Student: What is the target, and where does the binder sit?

Tutor: It is a nucleoside 2-deoxyribosyltransferase from Alphaproteobacteria. The binder, a nanobody, covers an exposed strand, the helix beside it and some neighboring residues.

Student: Here is the target sequence: MSRPSIYLAGPEVFLADTVGFFAKKQALCRQFGFEPLAPLDAEHRDGEQPLSRRIYLRNVELARAADLVIANLSPFRGPSADVGTVWEVGFALALGKPVFGYSNDPRSYPERVAAHVHGQPLTRTDGRLFGADKLAVEDFGLADNLMIAECLMETGGMVLAEGNRPQPLDALDLFRVCLHRASERFSGSVLNP

And here is the starting nanobody: QVQLVESGGGLVQAGGSLRLSCAASGSISNIYEAGWYRQAPGKERELVAAITDGGRINYADSVKGRFTISRDNAKNTVYLQMNSLKPEDTAVYYCNFSELKLRGGYLYAREYWGKGTPVTVSS

In silico complex, binder last:
């Protein structure tokens, strides 16, 4: 029987050893009864579209083909999740696909902005938080922009590490939690051989 | 603070059996998943078996049909029955408990790991 497929969204495509890292994620998916769809580049061919266009089309095709998405929404190059990953989450949700998100950084959005952008505490004025740049900062008790946090709460949810210490971008403990949760929703085949 | 205490490891001949157990000492309020992992020298830690609070079980392909995981929720204990052991099963076996709490619309996970119990399968 065909296994449900997972599109593996996240900024890990930027790791130095992308192939080795995704081999680990793919092995875990298969152990939990899923077929992984990893956003690894196809070989470039002469006369083809630009590489960026080919990557975009390939990733869209994989996300469209998948039965669900697991998204690494850990902060990437700033206080928020990778924008490419966020786009893919929105795309998958519009197609009605379940999305399971995680972040290896448990800090609230104001804490992330203070640490990543300013290197100093935020200032509270008239019930609003402000950065040193005089711009308001969201303070809804969420880990990222409300559009990211709220959209996941209506589908597969968002898993954070307990505590206040961020884990590395490539930590897999929370990815495993997402696999367990997806397995409970999509498959019972392990128990009924 | 929570500690996981593994027991049941040791030296066994190929074809033999061992039963590993792992009990949580301390208070864990919501165990979502319990499992066993193993690490042979020079290799990465790999999943052996995992069982969720809903009763779903995942086994590594290399142990299917030989190993059986079970849990006793009342005792916060997980067991691994290892039959038909092979020299390739030689490793340090680690238990893992995952605690999952809903708070403010987010799910918060905490991972607990045992110190490991060595298993050696001689030919």
């Amino acid at each position: 029987m065909s296994r449900p497929s997972i599109y593996l969204a996240g900024p890990e495509v930027f790791l130095a050893d992308t192939v080795g890292f995704f081999a680990k994620k793919q092995a875990l998916c298969r152990q939990f009864g899923f077929e992984p769809l990893a956003p690894l580049d196809a070989e470039h061919r002469d006369g083809e579209q630009p590489l960026s266009r080919r990557i975009y089309l390939r990733n869209v095709e994989l996300a469209r083909a998948a039965d669900l998405v697991i998204a690494n929404l850990s902060p990437f190059r700033g206080p928020s999740a990778d924008v490419g990953t966020v786009w893919e989450v929105g795309f998958a949700l519009a197609l009605g696909k379940p999305v399971f998100g995680y972040s290896n950084d448990p800090r609230s959005y104001p804490e992330r902005v203070a640490a990543h952008v300013h290197g100093q505490p935020l200032t509270r004025t008239d019930g609003r938080l402000f950065g040193a740049d005089k711009l308001a900062v969201e303070d809804f008790g969420l880990a990222d922009n409300l559009m990211i946090a709220e959209c996941l709460m209506e589908t597969g949810g968002m898993v954070l590490a307990e505590g206040n210490r961020p884990q590395p971008l490539d930590a897999l403990d929370l990815f495993r939690v997402c696999l367990h949760r997806a397995s409970e929703r999509f498959s019972g085949s392990v128990l009924n051989p | 603070q929570v500690q996981l205490v593994e027991s049941g490891g040791g030296l066994v001949q190929a074809g033999g059996s061992l039963r590993l157990s792992c009990a949580a000492s301390g208070s864990i309020s919501n165990i979502y998943e319990a499992g066993w992992y193993r690490q042979a020298p020079g290799k990465e830690r790999e999943l052996v078996a995992a069982i969720t609070d809903g009763g779903r079980i995942n086994y590594a392909d290399s142990v299917k049909g030989r190993f059986t995981i079970s849990r006793d929720n009342a005792k916060n204990t997980v067991y691994l029955q290892m039959n038909s052991l092979k020299p390739e099963d030689t490793a340090v076996y680690y238990c893992n408990f995952s605690e999952l709490k809903l708070r403010g619309g987010y799910l918060y996970a905490r991972e607990y790991w045992g110190k490991g119990t060595p298993v050696t399968v001689s030919s």

How do they meet?

Tutor: Numbering runs sequentially along each chain, not by an antibody scheme. CDR3 pairs with the target's strand at M158 and L160, while CDR1 and CDR2 face the target helix bearing H180, R181 and E184. All structures here, and every verdict on whether binding rises, falls or holds, come from computation rather than measurement. Each variant is compared with the parent, the best design so far.

Student: What does A109Y in CDR3 do?

Tutor: It is predicted to destabilize the complex. Tyrosine keeps alanine's backbone hydrogen bonds to the target's L160 and E162 and adds packing on L174 and V177. But the binder's Y32, Y37 and L47 each lose a contact, suggesting that the ring disturbs the wider fit.

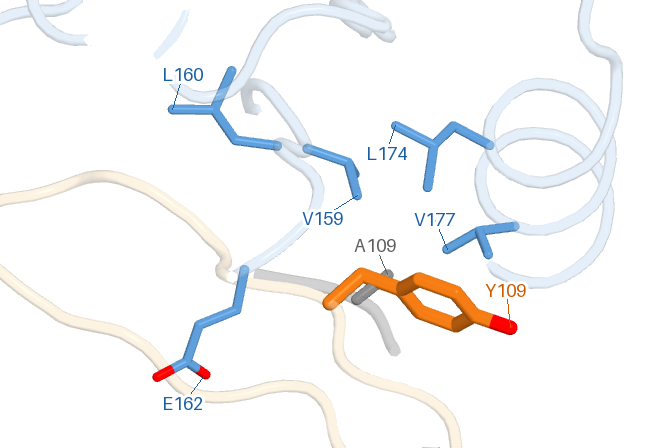
A109Y near the target's L160, E162, L174 and V177, with the old side chain gray, the new one orange and target residues blue. Each close-up shows one of several predicted models, with close polar atoms joined by dashes; the text follows the consensus of the predictions, so the two can differ.

Student: And L107A, in the same loop?

Tutor: The prediction is a less stable complex. Backbone pairing with the target's M158 and L160 survives, as does packing on V159, but alanine cannot reach R181 as leucine does. That shorter reach may be the cost.

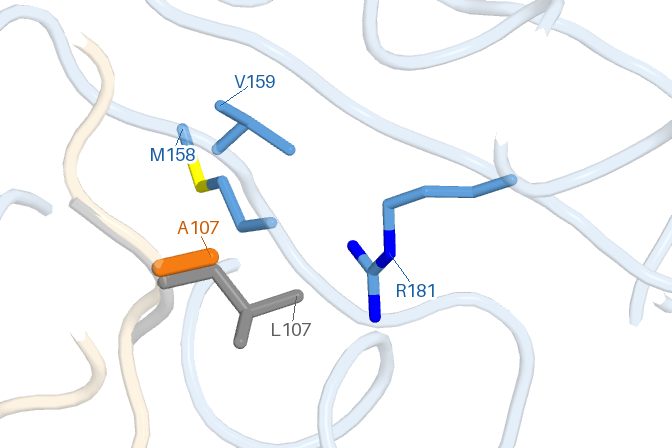
L107A beside the target's M158, V159 and R181.

Student: What about R110Y, also in CDR3?

Tutor: This is predicted to destabilize the complex greatly. Arginine packs on the target's E162 and forms a salt bridge that neutral tyrosine cannot. The variant's placement is too uncertain for its contacts to be described.

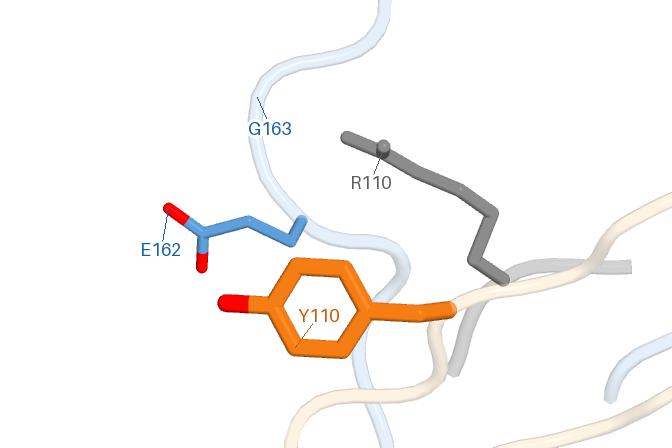
R110Y with the target's E162 and G163.

Student: How does L107V fare?

Tutor: Valine is predicted to destabilize the complex. Like alanine, it retains the strand pairing and the target's V159 but loses R181. Being hydrophobic seems insufficient without length.

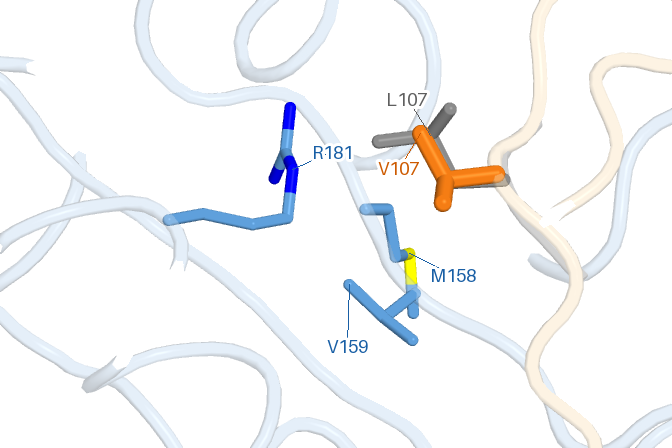
L107V against the target's M158, V159 and R181.

Student: What happens with Y32H in CDR1?

Tutor: Predicted stability is about unchanged, so the parent stays. Tyrosine packs on the target's H180 and R181 and hydrogen bonds to their backbone, whereas histidine only packs on R181. The contacts don't explain why those losses cost so little.

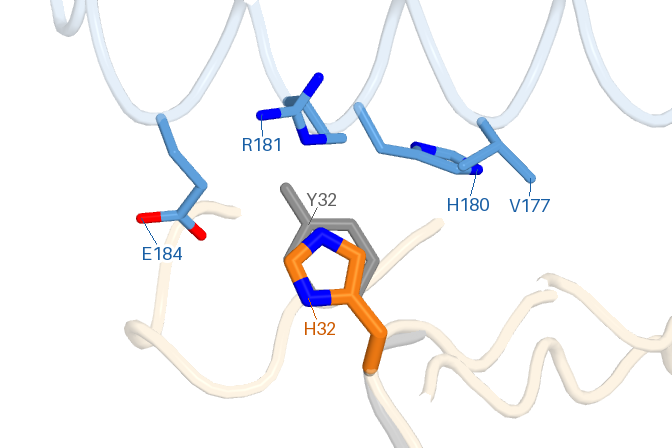
Y32H near the target's H180, R181 and E184.

Student: And N58L in CDR2?

Tutor: It is predicted to stabilize the complex, and becomes the parent. Asparagine only grazes the target, while leucine packs on the target's F32, a suitable nonpolar partner. The binder's Y32 also gains packing and a hydrogen bond with the target's E184, which may contribute.

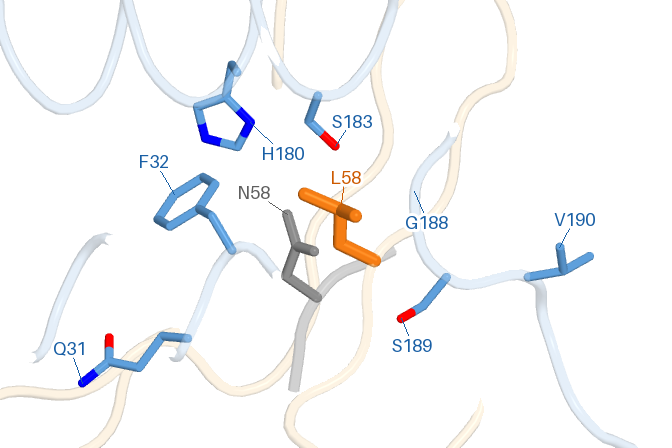
N58L among the target's Q31, F32, H180 and S183.

Student: What does T52P do in that loop?

Tutor: The complex is predicted to be destabilized. Threonine packs on and hydrogen bonds to the target's E184. Proline has no hydrogen bond donor and makes no lasting contact, and the binder's R56 also loses its packing on E184.

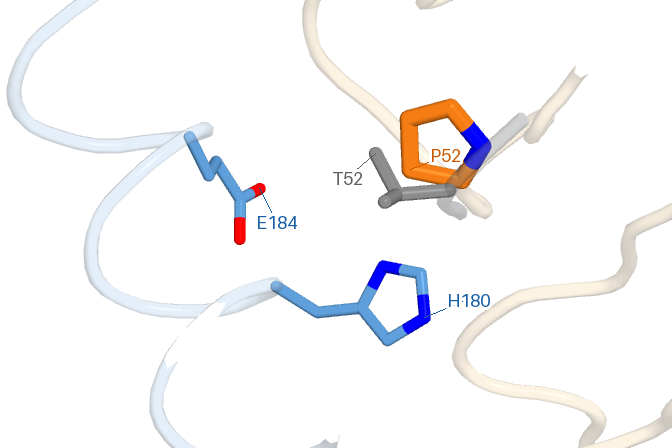
T52P beside the target's H180 and E184.

Student: How about Y108H in CDR3?

Tutor: It is predicted to leave stability much as it is, and is not adopted. Tyrosine lies on the target's L160 and E162, histidine on L160 alone. The binder's R110 gains a salt bridge to E162, perhaps compensating.

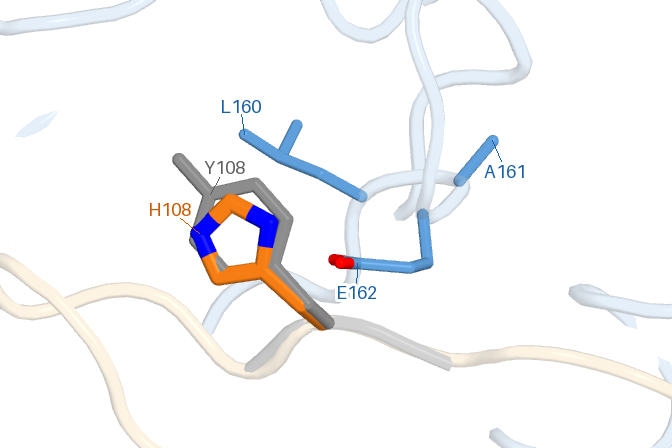
Y108H over the target's L160, A161 and E162.

Student: What follows from L58R?

Tutor: A large destabilization is predicted. Arginine still packs on the target's F32 and adds a hydrogen bond to S183, but the binder's Y32 and T52 both lose hydrogen bonds to the target's E184. The long, charged side chain may upset that network, even though the binder's R56 gains a salt bridge there.

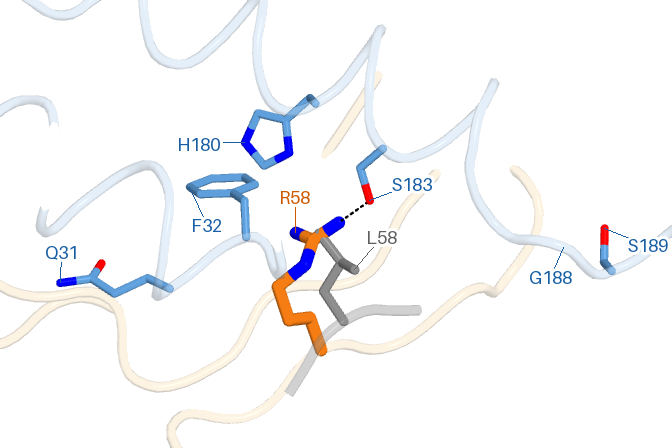
L58R with the target's Q31, F32, H180 and S183.

Student: And Y32W?

Tutor: Tryptophan is predicted to destabilize the complex. It packs on the target's R176, V177 and H180, giving up tyrosine's packing and hydrogen bonds at R181 and E184. The binder shifts position, probably to accommodate the larger ring.

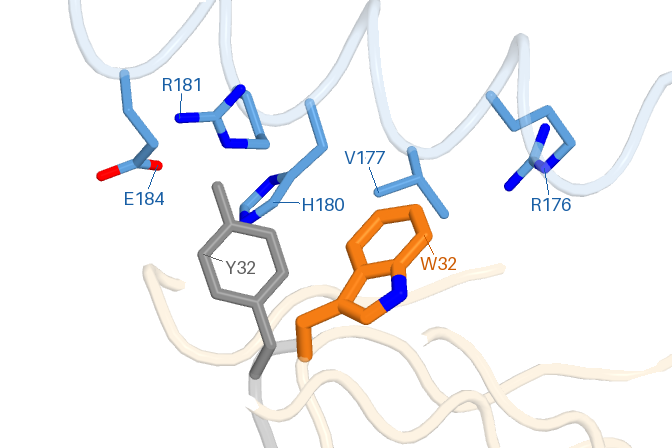
Y32W along the target's R176, V177, H180, R181 and E184.

Student: What about L58Y?

Tutor: The predicted complex is far less stable. Tyrosine keeps leucine's contact with the target's F32, packs on H180 and S183, and hydrogen bonds to S183. As with arginine, though, the binder's Y32 loses its hydrogen bond to E184, so reaching farther here seems costly.

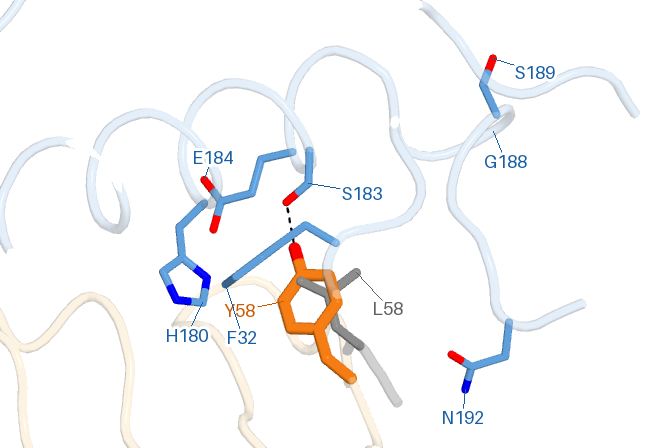
L58Y near the target's F32, H180, S183 and E184.

Student: How does A109I do?

Tutor: It is predicted to destabilize the complex sharply. Isoleucine preserves the backbone pairing and adds packing on the target's V177, but the binder's Y32 lets go of R181 and T52 loses its hydrogen bond to E184. Both larger residues tried here cost contacts elsewhere, which suggests that space is tight.

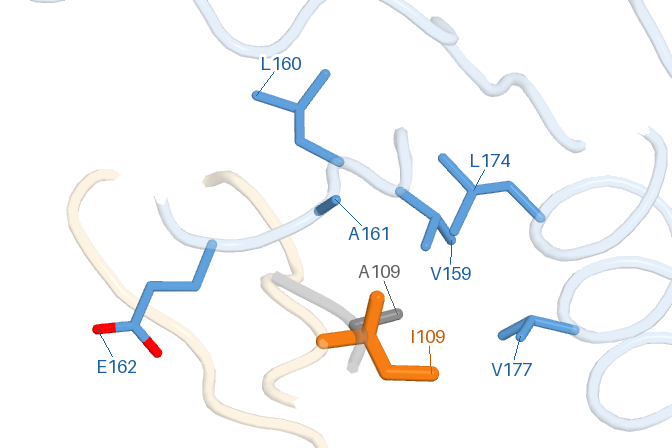
A109I beside the target's L160, E162, L174 and V177.

Student: And I57S in CDR2?

Tutor: Destabilization is predicted. Isoleucine only brushes the target's V190 and L191, and serine has no persistent contact. The binder's Y32 and R56 both lose interactions with the target's E184, so isoleucine may help indirectly by supporting the loop.

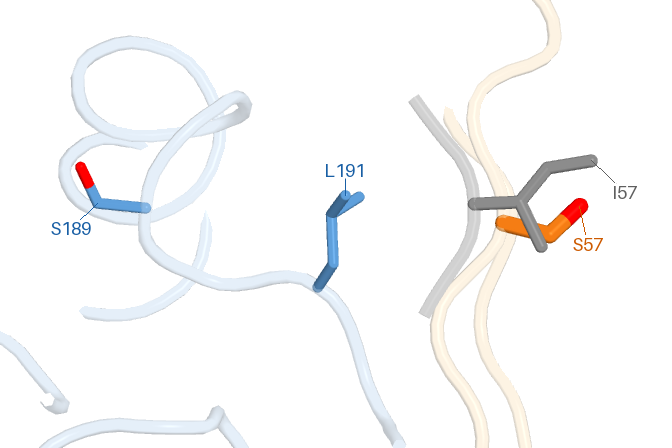
I57S with the target's S189 and L191.

Student: What does S98I in CDR3 do?

Tutor: This substitution is predicted to stabilize the complex and is carried into the parent. Serine makes no consistent contact, whereas isoleucine packs on the target's V177. It appears to cover that nonpolar side chain without sacrificing other contacts.

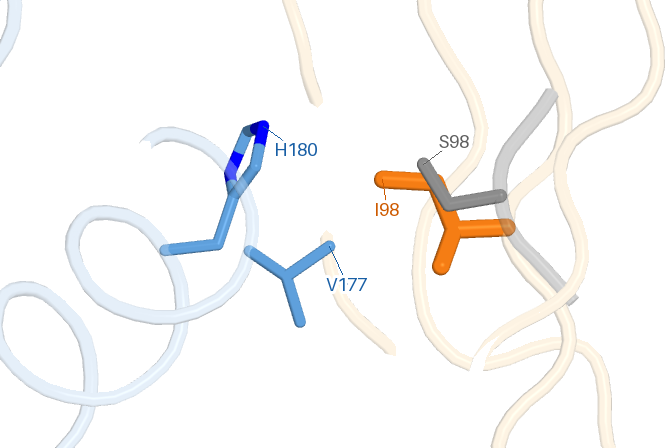
S98I facing the target's V177 and H180.

Student: And L100I nearby?

Tutor: It is predicted to destabilize the complex. Both isomers only skim the target's V177 and R181, so direct contacts don't explain it. The binder's Y32 loses packing on H180 and a hydrogen bond to R181's backbone, possibly because branching nearer the backbone changes how the loops sit.

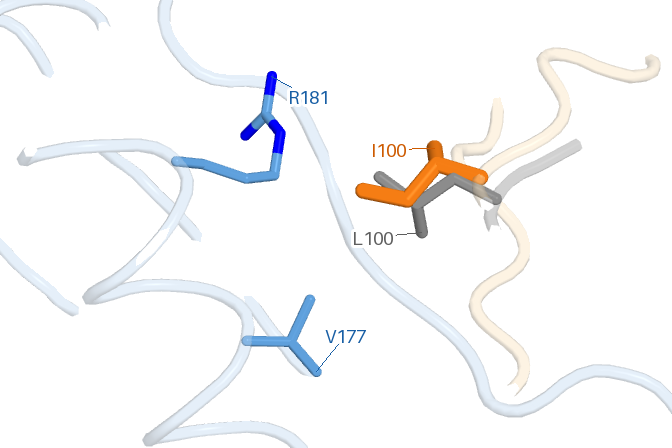
L100I near the target's V177 and R181.

Student: What about Y108R?

Tutor: Here the prediction is a destabilized complex. Arginine retains packing on the target's L160 and E162 and adds a hydrogen bond to the backbone of the target's P106, while the binder's Y106 loses contact with A149. A flat ring may suit this spot better, though the contacts don't settle it.

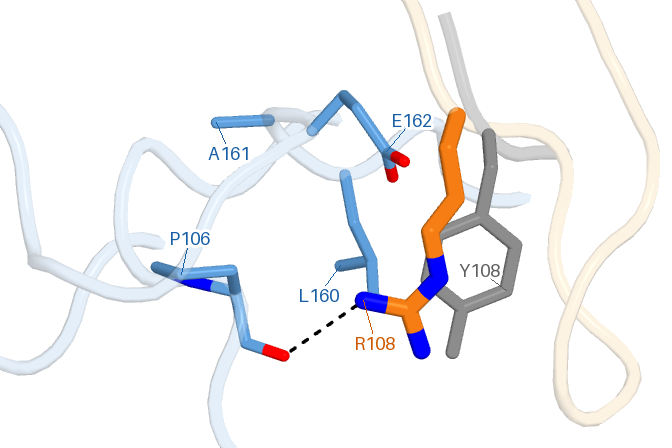
Y108R with the target's P106, L160 and E162.

Student: How does R110H fare?

Tutor: Histidine is predicted to destabilize the complex. It hardly reaches the target's E162, on which arginine packs. Taken with the tyrosine variant, this suggests that a long, positive side chain suits this acidic neighbor.

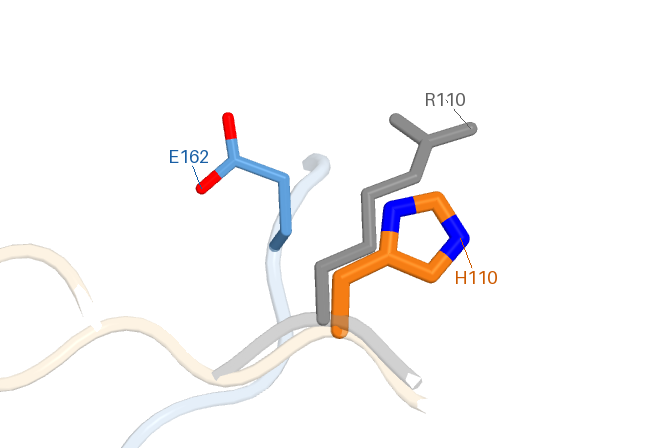
R110H beside the target's E162.

Student: And L107Y?

Tutor: It is predicted to stabilize the complex, making it the new parent. Tyrosine keeps leucine's backbone pairing and its packing on the target's V159 and R181, extends over G157 and M158, and hydrogen bonds to R181. The binder's D61 also gains a salt bridge with the target's R3. Since alanine and valine both lose R181, reaching it plausibly matters.

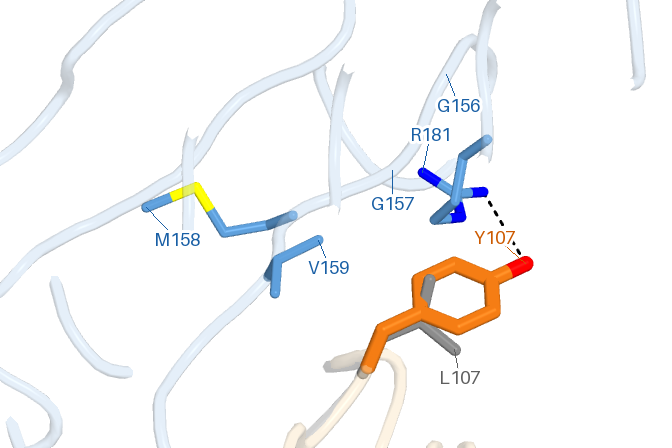
L107Y among the target's G157, M158, V159 and R181.

Student: Which design comes out best overall?

Tutor: The one combining N58L, S98I and L107Y. Its complex is predicted to be far more stable than the starting one, and its interface is modelled with confidence.

Its sequence is: QVQLVESGGGLVQAGGSLRLSCAASGSISNIYEAGWYRQAPGKERELVAAITDGGRILYADSVKGRFTISRDNAKNTVYLQMNSLKPEDTAVYYCNFIELKLRGGYYYAREYWGKGTPVTVSS

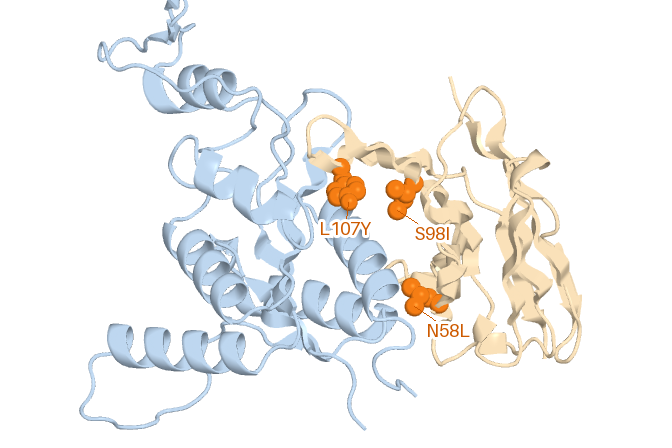
The whole final complex, with the target pale blue, the binder pale orange and the side chains that differ from the start as orange spheres.

Student: So what does this target want from a binder?

Tutor: The predictions favor a CDR3 that pairs its backbone with the target's M158, L160 and E162. Along that loop, they prefer tyrosine at 107 to reach R181, a ring at 108, small alanine at 109 and arginine at 110 beside E162. The binder's Y106 also packs broadly, on L142, A143, M158 and L160, though no variant tests it.

Elsewhere they favor aliphatic side chains at binder position 58, against the target's F32, and at 98, against V177. Binder T52 supplies a hydrogen bond to the target's E184, position 32 accepts tyrosine or histidine, and I57 and L100 are best retained despite their light contact.

They disfavor shortening 107, enlarging 109, rings at 110, proline at 52, tryptophan at 32, and arginine at 108. The same goes for arginine or tyrosine at 58, where, as at 109, added contacts come with losses around the target's R181 or E184.